Client: What is the target, and where does the binder sit?

Consultant: It is a bacterial Pleckstrin homology domain-containing protein from Capnocytophaga ochracea. The site spans strands bearing hydrophobic and positively charged side chains, a helix, and loops including the amino terminus. Every structure and binding effect discussed here is computed, not measured.

Client: Here is the target sequence: MKDIDSITLVNELPKFVLRTNGFDVGIIKKGFFKTEKGDVYKLSLRVNTKPYIKIYHSKNQILFLNYGDSIQTLQLFNNIKTHMK

And here is the starting design, an 89-residue minibinder: SILLIILSFEDEIYKFFLKVLEKAKDLSSEEFKKLVKEAKEEFKEKVRKKVKEEEGKELSEKEVEKVIKFIESEIDDLALVAYLVFSNS

Co-folded model of the target and the binder:
């Protein structure tokens, strides 16, 4: 089953050591980023606005997502969570 | 700057995503792909209009393309989330 396994709100990002592809323009980080542990996560973030939605999906994949408005981020989190169960 | 243009679309993209979540539960895979494709074309046109209206000679075609690719990436990311949500239901 290739689904959302869990979803959480976090206020900190793991430390990334390499961007493999994507956008890094000012406060915006999009694309695939590698952690020092060697994991590759997908980002779609405005890093200056907390919180971040952390989505565990497809068994071992992670997506970080937010908007530049924390209220919209929270509404998005709740909408996703409502549809999960 | 391209950042300012990108940020000016955040609210519209968010509202589009809410519509996708509401509609996608009733769509076939083919209909969902078509919805995503049509949204990309709609937002690309909005980007071109906004650049034309606000940017006399400030943005190159290369910079406009970068904004368009960003917007397409936003739509693809939201489409992924919607797909994952409806795989669970």
């Amino acid at each position: 089953m290739k689904d959302i396994d869990s979803i959480t709100l976090v206020n900190e990002l793991p430390k990334f050591v390499l961007r493999t592809n994507g956008f890094d323009v000012g406060i915006i980080k999009k694309g695939f980023f590698k952690t020092e542990k060697g994991d590759v996560y997908k980002l779609s973030l405005r890093v200056n606005t907390k919180p971040y939605i952390k989505i565990y999906h497809s068994k071992n994949q992670i997506l970080f997502l937010n908007y530049g408005d924390s209220i919209q981020t929270l509404q998005l989190f709740n909408n996703i969570k409502t549809h999960m169960k | 700057s391209i950042l300012l243009i990108i940020l000016s679309f955040e609210d519209e993209i968010y509202k589009f995503f809410l519509k996708v979540l509401e509609k996608a539960k009733d769509l076939s895979s083919e209909e969902f792909k078509k919805l995503v494709k049509e949204a990309k074309e709609e937002f690309k046109e909005k980007v071109r209009k906004k650049v034309k209206e606000e940017e006399g000679k400030e943005l190159s075609e290369k910079e406009v393309e970068k904004v368009i690719k960003f917007i397409e990436s936003e739509i693809d990311d939201l489409a992924l989330v919607a797909y994952l949500v409806f795989s669970n239901s």

Is a candidate with Y14T, S73Q and F86Y predicted to bind worse than this design?

Consultant: Yes, worse. In binder helix 1, Tyr14 lies against the target's Tyr67, Gln72 and Leu76 and hydrogen-bonds to Gln75. The smaller threonine keeps only Tyr67. In helix 3, Gln73 merely grazes the target's Lys30, while Tyr86 keeps the contact with its His83. Losing the ring at 14 is a plausible cause. The start remains the working design.

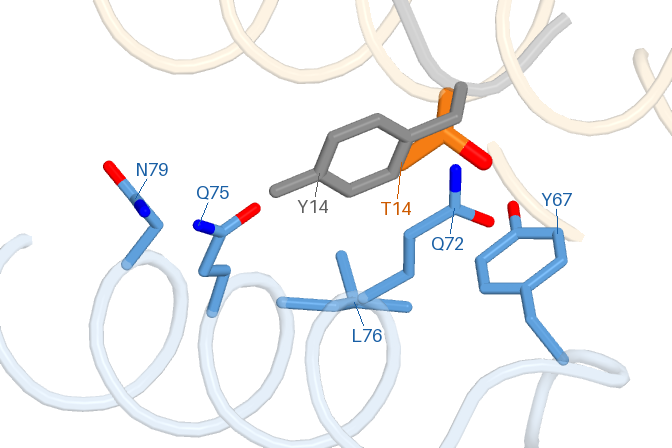
Y14T near target Tyr67, Gln72, Gln75 and Leu76, with the old side chain gray, the new one orange and target residues blue. Dashes in these pictures mark polar contacts in a single prediction; some don't hold up in repeat predictions, and the text doesn't count them.

Client: Would K66Y with L78W bind more weakly or more strongly?

Consultant: More strongly, by prediction, and both are carried forward. Leu78 hardly reaches the target's Tyr67, whereas tryptophan rests against Leu65, Tyr67 and Leu76, suggesting that its broad ring fills a hydrophobic space. Tyr66 keeps the target's Phe23 and adds Val25. The pair wins even though the binder's Glu10 loses its salt bridge to target Arg46.

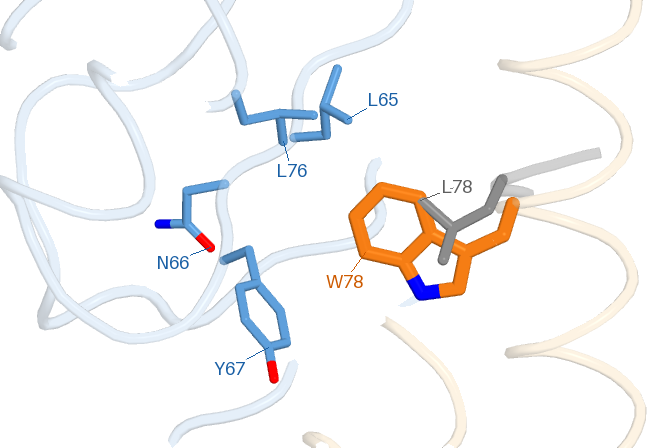
L78W beside target Leu65, Tyr67 and Leu76.

Client: Will the target be bound less tightly after I6M, D11S and K25F?

Consultant: No, more tightly in the prediction, so this becomes the working design. Phe25 meets the target's His83, where lysine has no steady contact. Met6, like isoleucine, only brushes target Val25 and Ile28, and Ser11 gives up a backbone hydrogen bond with target Tyr67. Elsewhere, binder Leu7 gains target Ile28 and the Glu10 salt bridge returns, so the benefit may be partly indirect.

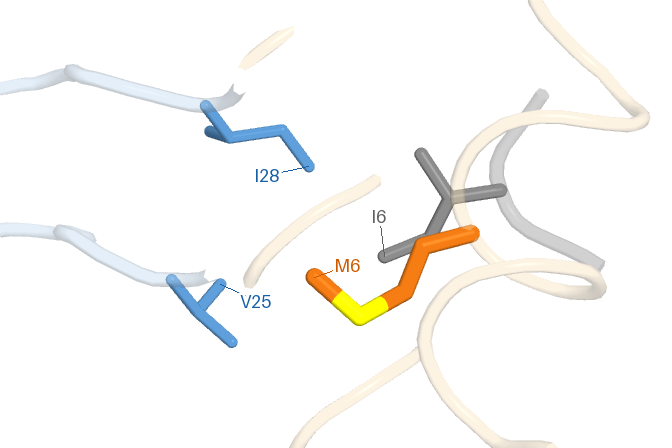
I6M beside target Val25 and Ile28.

Client: How do F70M and L80Q alter the interaction?

Consultant: The predicted interaction is greatly diminished, and neither stays. Phe70 sits against the target's Phe23, Ile28 and Lys30; methionine touches Phe23 and Val25 instead. Gln80 trades packing on target Lys42 for a hydrogen bond, and binder Glu74 loses its salt bridge to target Arg46. A flexible chain may be a poor replacement for the flat ring.

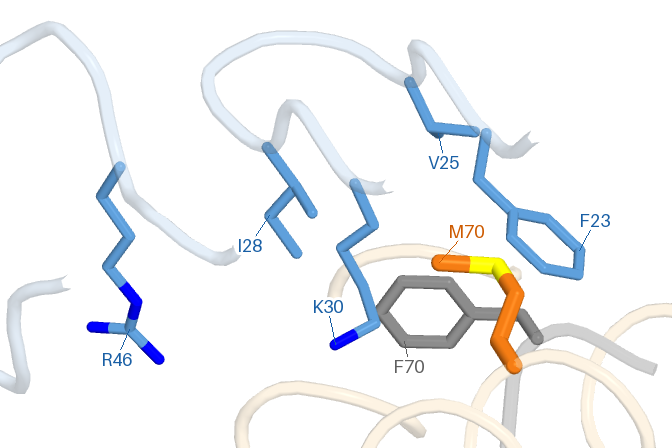
F70M among target Phe23, Val25, Ile28 and Lys30.

Client: Is the E22D, K69S and N88S candidate worse at binding than the working design?

Consultant: No, it is predicted to be better, and all three are kept. Ser88 does what asparagine does, touching the target's Lys2 and Ile4 and hydrogen-bonding to the backbone of Asp3 and Ile4. Asp22 and Ser69 only skim the target. These contacts don't explain the gain.

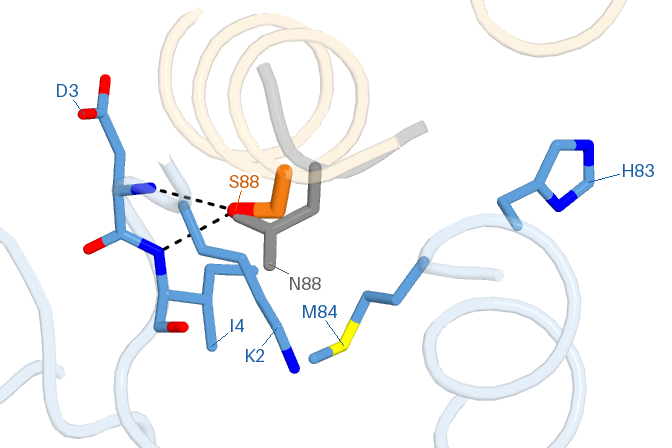
N88S beside target Lys2, Asp3 and Ile4.

Client: Would E10D, Y14F and L18I make binding weaker or stronger?

Consultant: Weaker, the prediction says. Asp10 keeps the salt bridge to target Arg46 but, being shorter, loses the packing on Tyr67. Phe14 holds target Tyr67 while exchanging Leu76 for Gln72. Ile18 settles against target Asn79, yet the set is dropped.

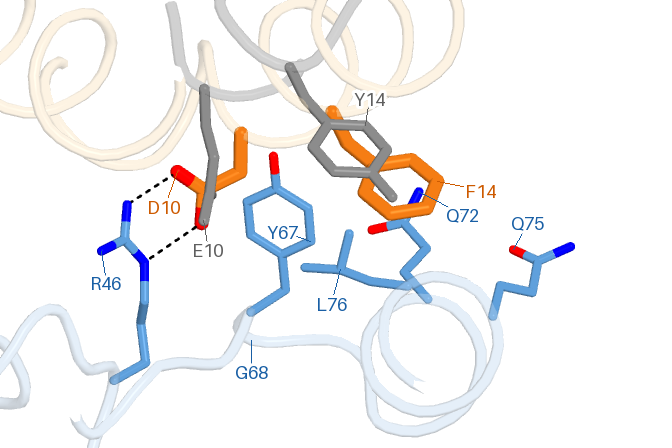
Y14F and E10D near target Arg46, Tyr67, Gln72 and Leu76.

Client: Will the target be held less tightly after E10D, Y14F and S87K?

Consultant: Yes, less tightly, as modelled. Here Asp10 and Phe14 retain their predecessors' partners. Ser87, however, hydrogen-bonds to the target's Asp3, which lysine scarcely reaches, and binder Ser88 loses its own bond to that residue's backbone. A loosened helix end may contribute.

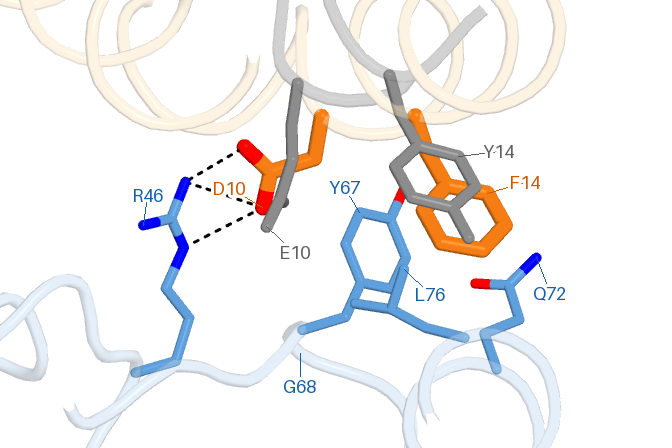
E10D and Y14F near target Arg46, Tyr67 and Leu76.

Client: What do Y14F and K57E do to the interaction?

Consultant: It is predicted to diminish. Without the hydroxyl, the ring at 14 stays on target Tyr67 but leaves Leu76. Position 57, in a binder loop, has no steady target contact with either side chain. That points toward Y14F, although the charge reversal could act at a distance.

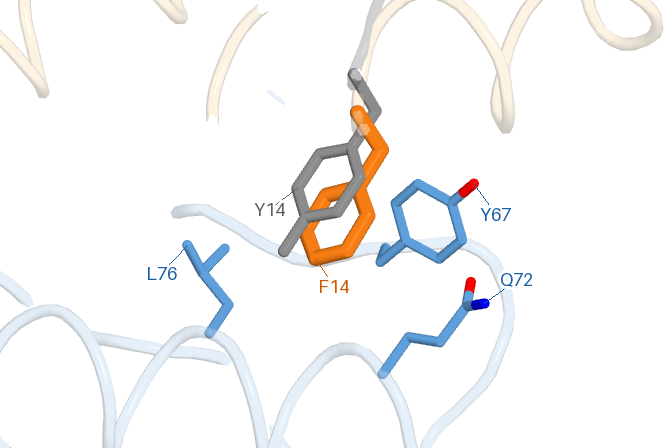
Y14F beside target Tyr67, Gln72 and Leu76.

Client: Is a candidate with E10D, F17A and L18I a worse binder?

Consultant: Yes, it is computed to be worse. Phe17 covers the target's Leu76, and alanine is too small to do the same, though Ile18 now touches that leucine. Asp10 keeps its salt bridge. Binder Trp78 also loses target Tyr67, so the hydrophobic cluster may be disturbed more widely.

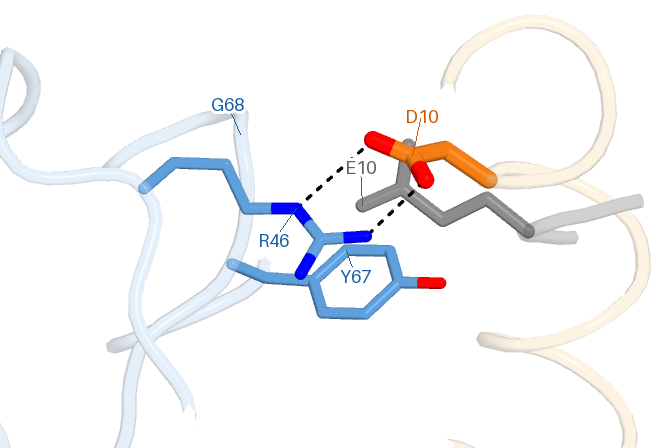
E10D beside target Arg46, Tyr67 and Gly68.

Client: Would binding be weaker or stronger with Y14F, E38N and S87K?

Consultant: Weaker is the expectation. Phe14 again exchanges target Leu76 for Gln72, and position 38, in helix 2, makes no steady contact. Lys87 forms a salt bridge with target Asp3 in place of serine's hydrogen bond. A new charge pair does not guarantee a better design.

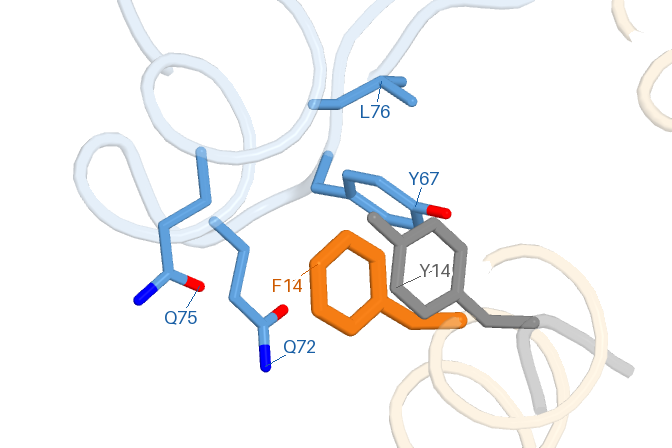
Y14F near target Tyr67, Gln72, Gln75 and Leu76.

Client: Will the target be bound less tightly after D77H, L80E and V81Y?

Consultant: Yes, far less tightly by prediction. Asp77 pairs with the target's Lys30 and Lys42 and hydrogen-bonds to Ser44, while Leu80 and Val81 lean on target Lys42 and Leu65 respectively. The candidate cannot be placed reliably, so its contacts are unknown. Removing a well-paired charge and crowding the valine's space are both possible causes.

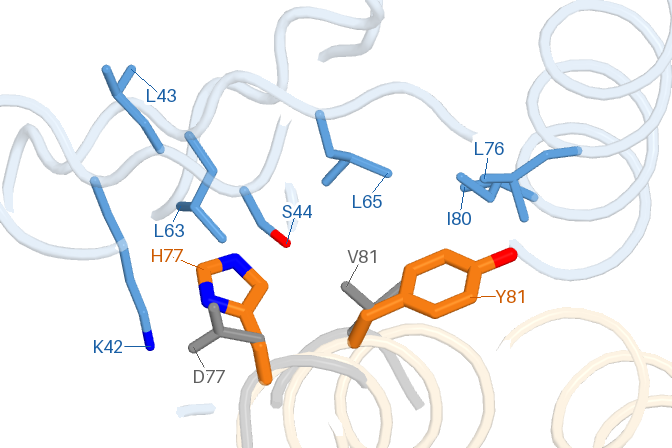
D77H and V81Y near target Lys42, Ser44 and Leu65.

Client: Tell me how the substitutions I13L and S87K alter the interaction.

Consultant: The modelled interaction is diminished. Neither residue at 13 steadily touches the target. Lys87 still lies against target Asp3 but lacks serine's hydrogen bond. Every candidate with this lysine so far fares worse, suggesting that a short polar side chain suits the spot, though the substitution never appears alone.

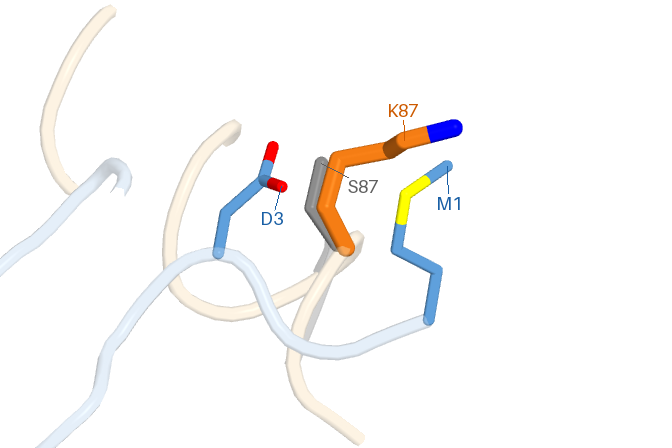
S87K beside target Met1 and Asp3.

Client: Does L4K with E10D and Y14F bind worse than the working design?

Consultant: Yes, worse, as predicted. Position 4 stays clear of the target. Asp10 holds target Arg46 but slips off Tyr67, and Phe14 trades target Leu76 for Gln72. Poorer packing around that tyrosine could be responsible here.

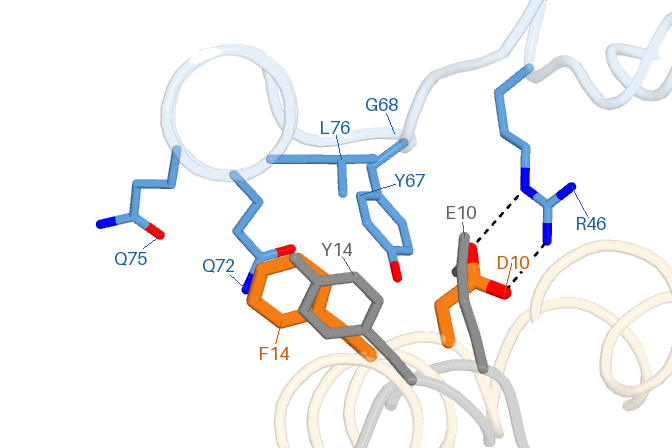
Y14F and E10D among target Arg46, Tyr67, Gln72 and Leu76.

Client: Would E10D, Y14F and L35V weaken or strengthen binding?

Consultant: They are expected to weaken it. Position 35 has no lasting target contact before or after. Asp10 keeps both target partners and adds a backbone hydrogen bond with Tyr67, so the visible loss is again between the ring at 14 and target Leu76.

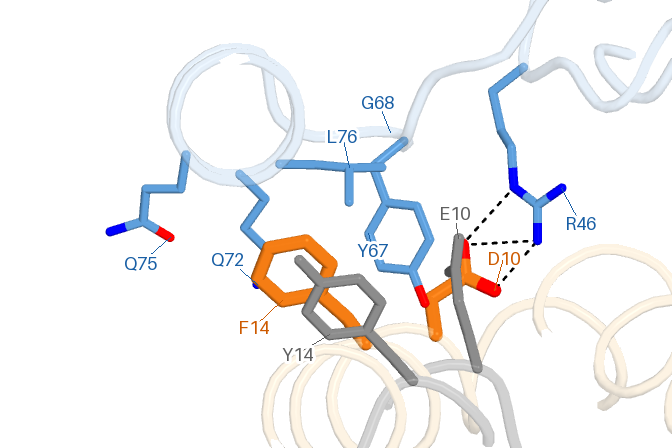
Y14F and E10D beside target Arg46, Tyr67 and Leu76.

Client: Will binding be looser after F70V, E74Q and L80D?

Consultant: Yes, looser in the prediction. Val70 keeps target Phe23 but loses Ile28 and Lys30. Neutral Gln74 offers a hydrogen bond to target Lys30, where glutamate makes salt bridges to Lys30 and Arg46. Asp80 swaps packing on target Lys42 for a salt bridge, apparently without making up the difference.

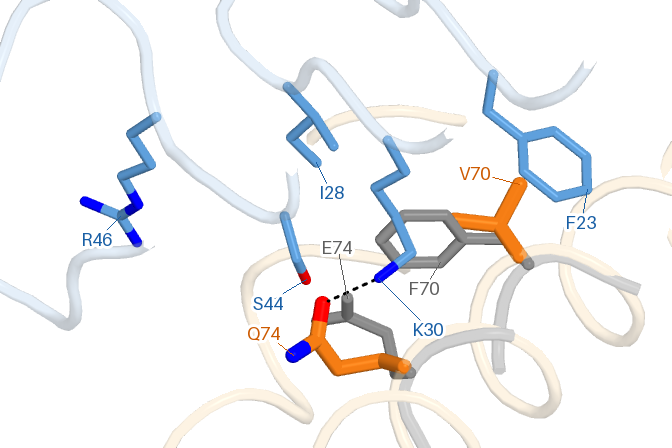
F70V and E74Q near target Phe23, Ile28, Lys30 and Arg46.

Client: How do E10D and Y14F by themselves alter the interaction?

Consultant: The computed interaction is diminished. Asp10 retains target Arg46 and Tyr67, while Phe14 keeps Tyr67 and loses Leu76. These two conservative substitutions are therefore enough for a setback, although their shares cannot be separated.

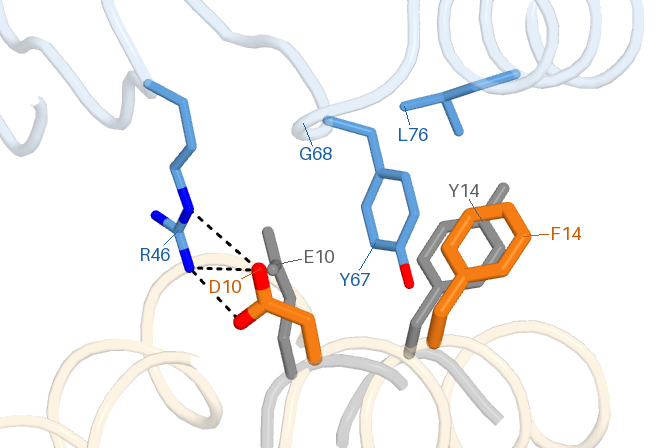
E10D and Y14F near target Arg46, Tyr67, Gly68 and Leu76.

Client: Is the Y14A, F70Y and D77T candidate worse at binding?

Consultant: Yes, it is predicted to be far worse. Thr77 still touches target Ser44 but loses the hydrogen bond and the salt bridges to Lys30 and Lys42. Ala14 loses target Leu76. Tyr70 gains a hydrogen bond to target Lys30 but leaves Ile28. The missing charge is a likely contributor, though all three substitutions remove contacts.

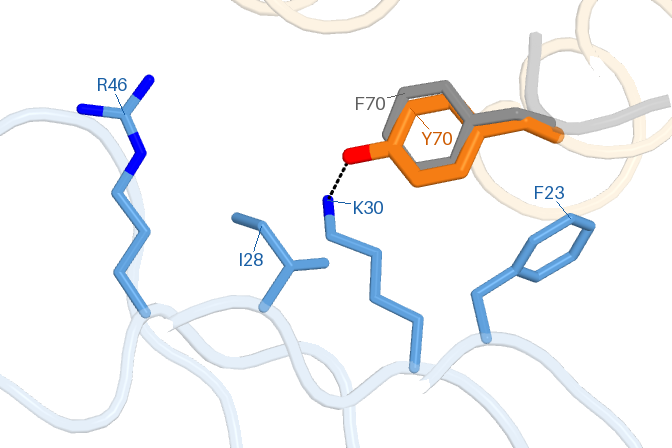
F70Y among target Phe23, Ile28, Lys30 and Arg46.

Client: Which design comes out best overall?

Consultant: The one carrying K66Y, L78W, I6M, D11S, K25F, E22D, K69S and N88S. It is predicted to bind far better than the start, with a confidently modelled interface.

Its sequence is: SILLIMLSFESEIYKFFLKVLDKAFDLSSEEFKKLVKEAKEEFKEKVRKKVKEEEGKELSEKEVEYVISFIESEIDDWALVAYLVFSSS

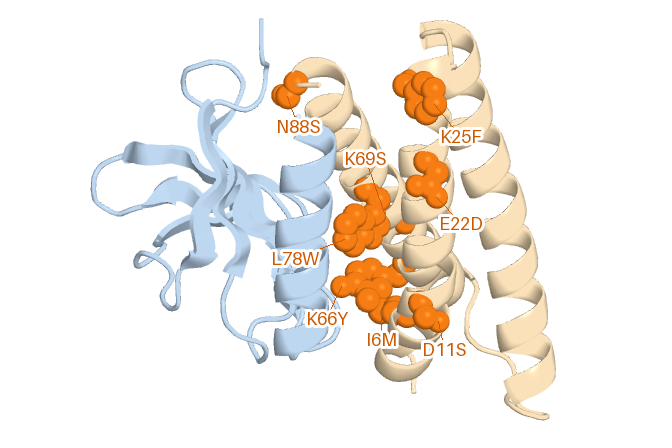
The whole final complex, with the target pale blue, the binder pale orange and side chains that differ from the start as orange spheres.

Client: So what does this target want from a binder?

Consultant: The predictions favor acidic residues flanked by hydrophobic ones along helix 3. Binder Glu74 and Asp77 meet the target's basic patch of Lys30, Lys42 and Arg46. Aromatic Tyr66 and Phe70 cover target Phe23, with Phe70 also reaching Ile28, and Trp78 spans target Leu65, Tyr67 and Leu76. Aliphatic residues at 80, 81, 84 and 85 continue that face, and small, polar Ser87 and Ser88 bond to the target's amino-terminal loop.

On helix 1, they favor leucines at 3 and 7 against target Ile28, glutamate at 10 for Arg46, and tyrosine at 14 with phenylalanine at 17 around Leu76.

They disfavor candidates that replace Phe70 or Asp77, which include the largest setbacks, and those that neutralize Glu74, make 80 polar, shorten Glu10, trim Tyr14 or Phe17, or put lysine at 87. Because the substitutions come in groups, each preference at a single position remains an inference.